Scientist: The target is a tetratricopeptide repeat protein from Chlorobiaceae: MKRNLERIIKHIEAGEYEAAHDRLMGVMKAYPEEWQLEVAFIETGIAHAMQVKGQVRRLSMGFYAQSAVWRIKDILGHPGAAECLRTLHKLVDLTATARFNSLN

The starting antibody Fv, numbered sequentially along each chain, is: VH: QVQLQQSGTELVMPGASVKMSCKASGYTFTRSYMHWVKQRPGQGLEWIGSIDVGNGRTSHNEKFKGKATLTVDESSSTAYMQLSSLTSEDSAVYFCSRSFLLGSASAYWGQGTSVTVSS VL: DIVLTQSPAILSVSPGERVSFSCRASQNVFHILHWYQQRTNESPRLIIKYVSFLASGIPSRFSGSGSGTDFTLSINSVESEDIADYYCQQTLGSPLTFGGGTKLELK

Colleague: All structures and binding effects here are computed predictions, not measurements.

Scientist: I only have budget for mutants that improve binding. Does VH Y33F with VL H31N qualify?

Colleague: It qualifies; predicted binding rises sharply, making this the parent. VL N31 keeps target M25 but leaves F41, while VH 33 makes no steady contact either way. VL F30 gains a backbone hydrogen bond to target H21, and VL K49 a salt bridge to target E38, though VH L101 loses some packing. The smaller asparagine may help its loop settle, but neither substitution is isolated.

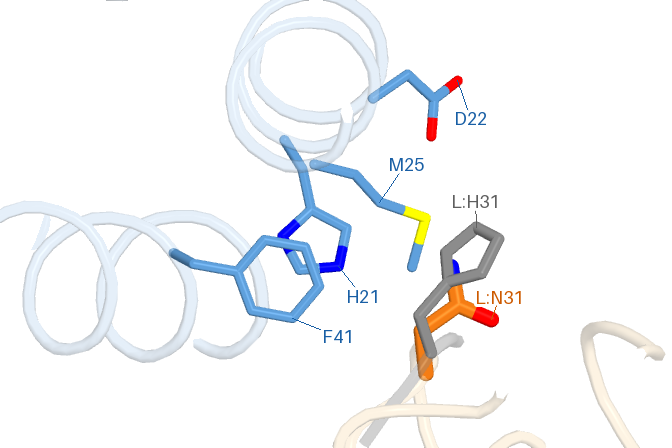
VL H31N, with the old side chain gray, the new orange, and target H21, D22, M25 and F41 blue. The close-ups each come from a single predicted structure, whose polar contacts are dashed; only those that persist from model to model count as bonds in the text.

Scientist: Where does VH F100W with VL L92Y land relative to the parent?

Colleague: Far below it, as modelled. VH W100 loses target W35. VL Y92 hydrogen-bonds to target K53, but VL Q27 loses its own bond there, and VL I32 leaves target I42. The larger rings may fit poorly.

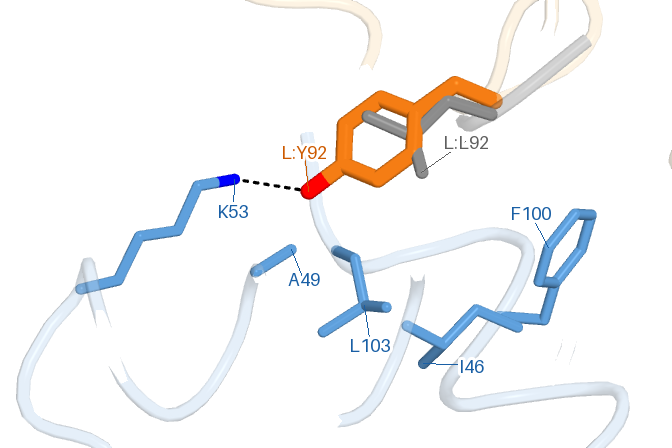
VL L92Y beside target I46, A49 and K53.

Scientist: If we introduce VL I32D, S94R and L96M, should we expect improvement?

Colleague: No, expect a steep decline. No reliable binding pose emerges, so the new contacts are unknown. In the parent, only VL I32 of the three has a steady contact, with target I42, and a charge beside that hydrophobic residue could be costly.

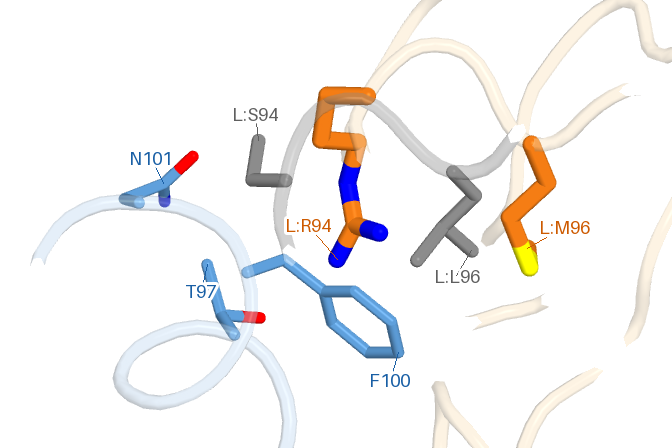
VL S94R and L96M with target T97, F100 and N101.

Scientist: Could VH L101I with VL Q27E boost affinity?

Colleague: Yes, a boost is predicted, and this becomes the parent. VH I101 keeps target V39 and adds I42, while VL E27 turns a hydrogen bond with target K53 into a salt bridge. Better hydrophobic fit, charge pairing or both may contribute.

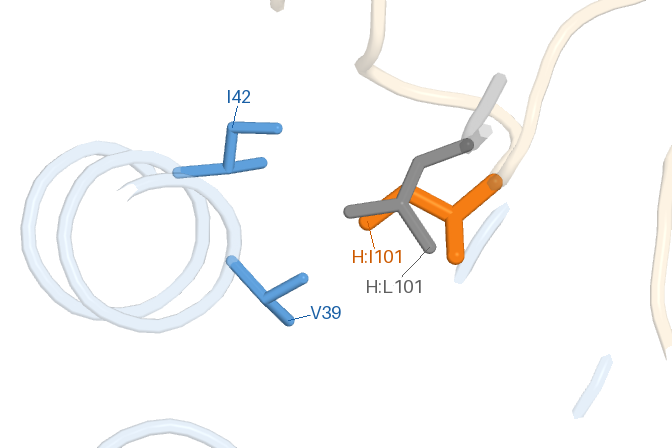
VH L101I beside target V39 and I42.

Scientist: Is VL F30T with VL Y50R a gain or a loss, in your view?

Colleague: Seemingly a loss, by prediction. The pose shifts, and VL T30 trades target A49 and V52 for G45. VL R50 pairs with target E38 but loses I42, and VL K49 loses its bridge to E38. The new charge pair apparently cannot replace the aromatic packing.

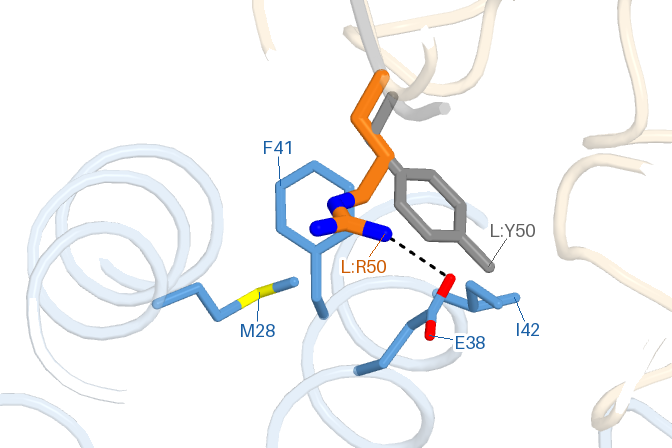
VL Y50R among target M28, E38, F41 and I42.

Scientist: True or false: VH S59T with VL L92T and G93A binds less tightly than the parent.

Colleague: True, it is predicted to bind less tightly. VL L92 rests against target I46, A49 and L103, which threonine only grazes, perhaps being too short and polar. VH T59 also loses target F100, while VL 93 stays peripheral.

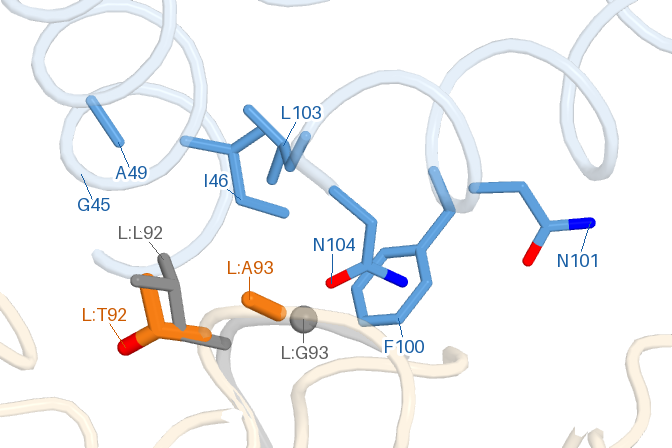
VL L92T and G93A near target I46, A49, F100 and L103.

Scientist: Does VH I101L with VL N31Y and S94G earn a place in my budget?

Colleague: It doesn't; predicted binding falls sharply. VH L101 keeps the same partners, and VL G94 loses target N101. VL Y31 adds target H21 and F41, but VL F30 loses its bond to H21 and its contact with target V52. A ring at VL 31 may disturb its neighbours.

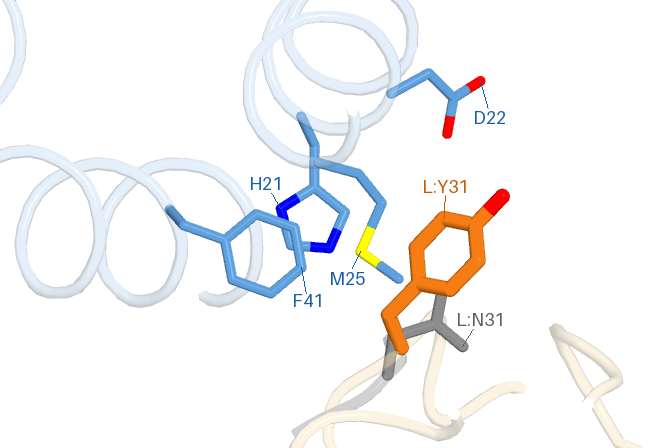
VL N31Y beside target H21, M25 and F41.

Scientist: Where does VH R31D with VH F100V land?

Colleague: On par with the parent in the predictions, so neither is kept. VH D31 loses the salt bridge to target D93, while VH V100 sits against target W35, which phenylalanine only brushes. The effects may cancel, or both may be small.

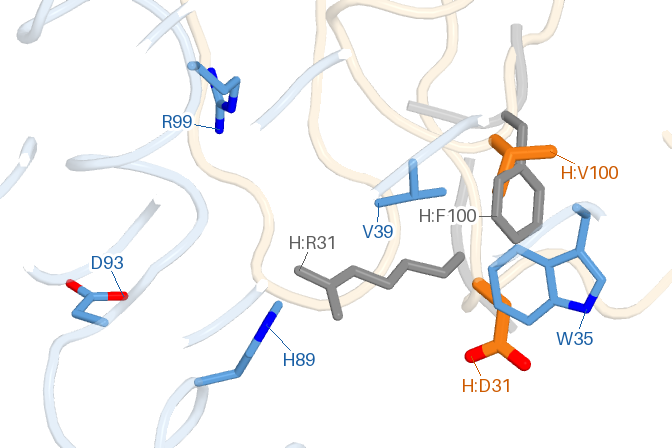
VH R31D and F100V with target W35, V39 and D93.

Scientist: Should we expect improvement from VH R31W and S59M with VL Y50Q?

Colleague: No, expect a large decline. The pose moves, and VL Q50 keeps target F41 and I42 but loses M28 and the hydrogen bond to E38. VH W31 exchanges the bridge to target D93 for contact with R86, and VH M59 stays on target F100. Losing the tyrosine plausibly matters, though it is not changed alone.

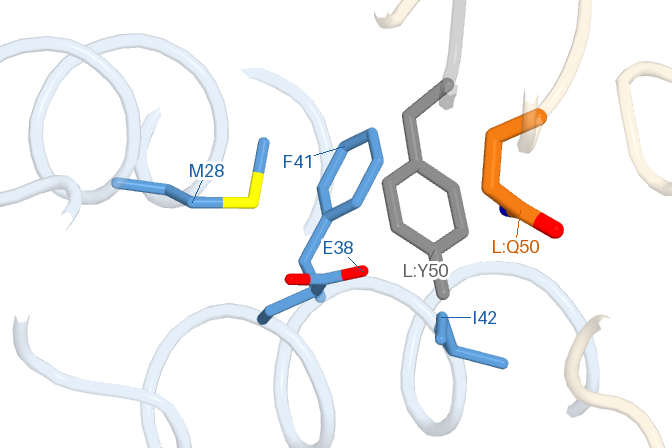
VL Y50Q among target M28, E38, F41 and I42.

Scientist: Could VL E27Q with VL S94G strengthen binding?

Colleague: No, binding is expected to stay level, and the parent stands. VL Q27 now only skims target K53, and VL G94 loosens the contact with target N101. Neither interaction seems essential.

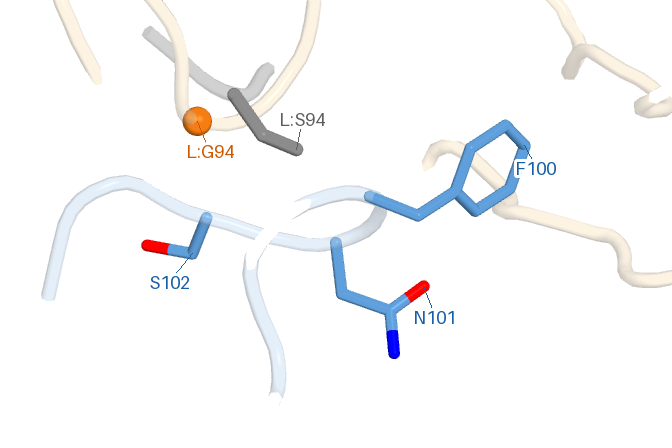
VL S94G near target F100, N101 and S102.

Scientist: Is VH F33Y with VL E27Q and N31H a gain or a loss?

Colleague: A large predicted loss. VH Y33 leaves target F100, and VL Q27 reverts to a hydrogen bond with target K53. VL H31 adds target F41, but VL F30 loses its backbone bond to target H21. Since the previous mutant tolerates E27Q, suspicion falls on the other two substitutions.

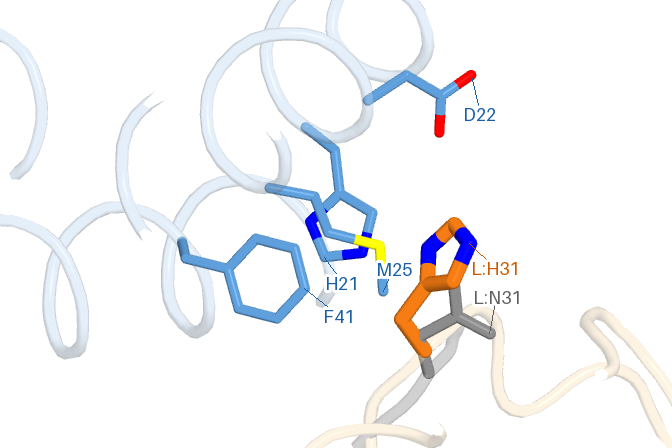
VL N31H beside target H21, M25 and F41.

Scientist: True or false: VH L102M with VL L92Y binds less tightly than the parent.

Colleague: True, far less tightly, as computed. VH M102 loses target F100, and VL Y92 gives up target I46 while hydrogen-bonding to K53 and N101. The pose shifts, and VL F30 loses its bond to target H21. Both mutants carrying L92Y fare badly, suggesting that extra hydrogen bonds cannot offset a poor fit.

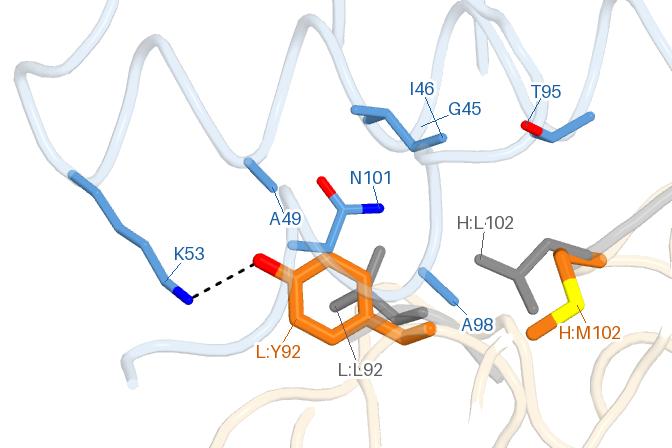
VL L92Y and VH L102M with target I46, K53, A98 and N101.

Scientist: Does VH T58Q with VL I32M qualify for my budget?

Colleague: It doesn't; predicted binding is flat. VH 58 still has no steady contact, and VL M32 keeps target I42 and adds G45. The hydrogen bond to target H21 passes from VL F30 to VL N31. VH N55 gains a bond to target D93, while VL L92 loses target I46 and A49, so the changes may balance.

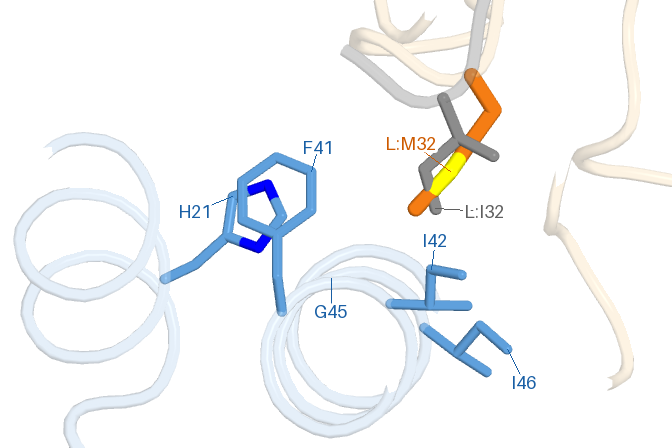
VL I32M near target H21, I42, G45 and I46.

Scientist: Where does the mutant with VH F33L, F100Y and G103P land?

Colleague: Above the parent in predicted binding, so it takes over. Where VH F100 grazes target W35, tyrosine lies against W35, E38 and V39 and hydrogen-bonds to E38. VH L33 leaves target F100, and VH P103, like glycine, only brushes target I42. VH L102 picks up target I42 and E43 as VH I101 loses its packing. The tyrosine is an appealing explanation, but proline could also stiffen the loop.

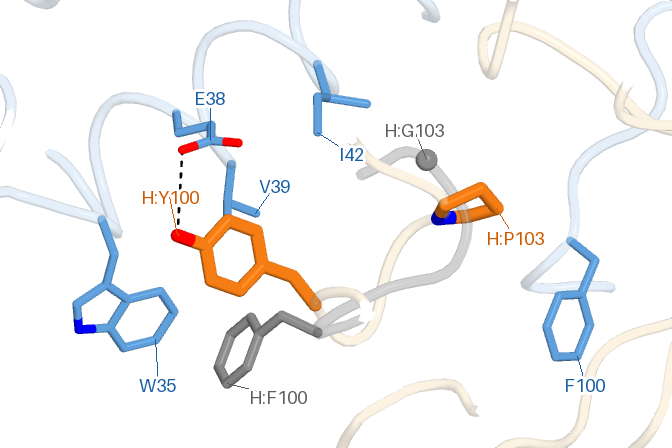
VH F100Y and G103P with target W35, E38, V39 and I42.

Scientist: If we introduce VH T58I with VL K49D and S52P, should we expect improvement?

Colleague: No, expect a severe decline, with no trustworthy pose to inspect. In the parent, VH T58 and VL S52 make little or no contact, but framework residue VL K49 pairs with target E38. Aspartate there probably brings repulsion, and proline might distort the adjoining loop.

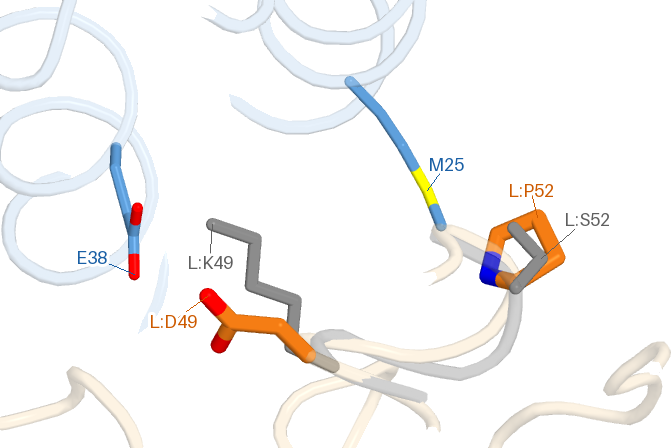
VL K49D and S52P laid onto the parent's pose, with target M25 and E38.

Scientist: Which design is best overall?

Colleague: The one carrying VH Y33L, F100Y, L101I and G103P with VL Q27E and H31N. It has a confidently modelled interface and is predicted to bind far better than the start: VH: QVQLQQSGTELVMPGASVKMSCKASGYTFTRSLMHWVKQRPGQGLEWIGSIDVGNGRTSHNEKFKGKATLTVDESSSTAYMQLSSLTSEDSAVYFCSRSYILPSASAYWGQGTSVTVSS VL: DIVLTQSPAILSVSPGERVSFSCRASENVFNILHWYQQRTNESPRLIIKYVSFLASGIPSRFSGSGSGTDFTLSINSVESEDIADYYCQQTLGSPLTFGGGTKLELK

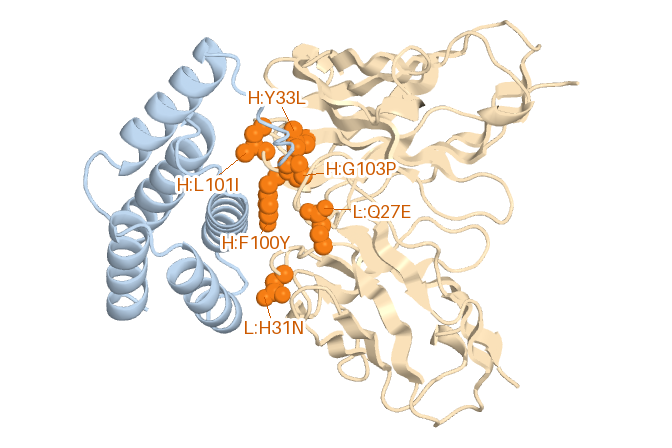
The final complex, with the target pale blue, the binder pale orange, and side chains differing from the start as orange spheres.

Scientist: What does this target want from a binder?

Colleague: The predictions favor aromatic packing along its helices, supported by polar partners for target E38. VL Y50 covers target M28, F41 and I42, VH Y100 covers target W35 and V39, and both hydrogen-bond to E38, which also pairs with the positive VL K49. VL F30 meets target H48, A49 and V52 while its backbone bonds to H21, and VL F53 covers target M25, M28 and K29.

They also favor a small polar residue at VL 31, and hydrophobic, nonaromatic side chains at VL 32, VL 92 and VH 102, around target I42 and I46. The salt bridges from VH R31 and VL E27 appear more dispensable.

Because the substitutions come in groups, the warnings are inferences: avoid rings at VL 31, tyrosine or threonine at VL 92, negative charge at VL 32 or 49, and giving up the aromatics at VL 30 and 50.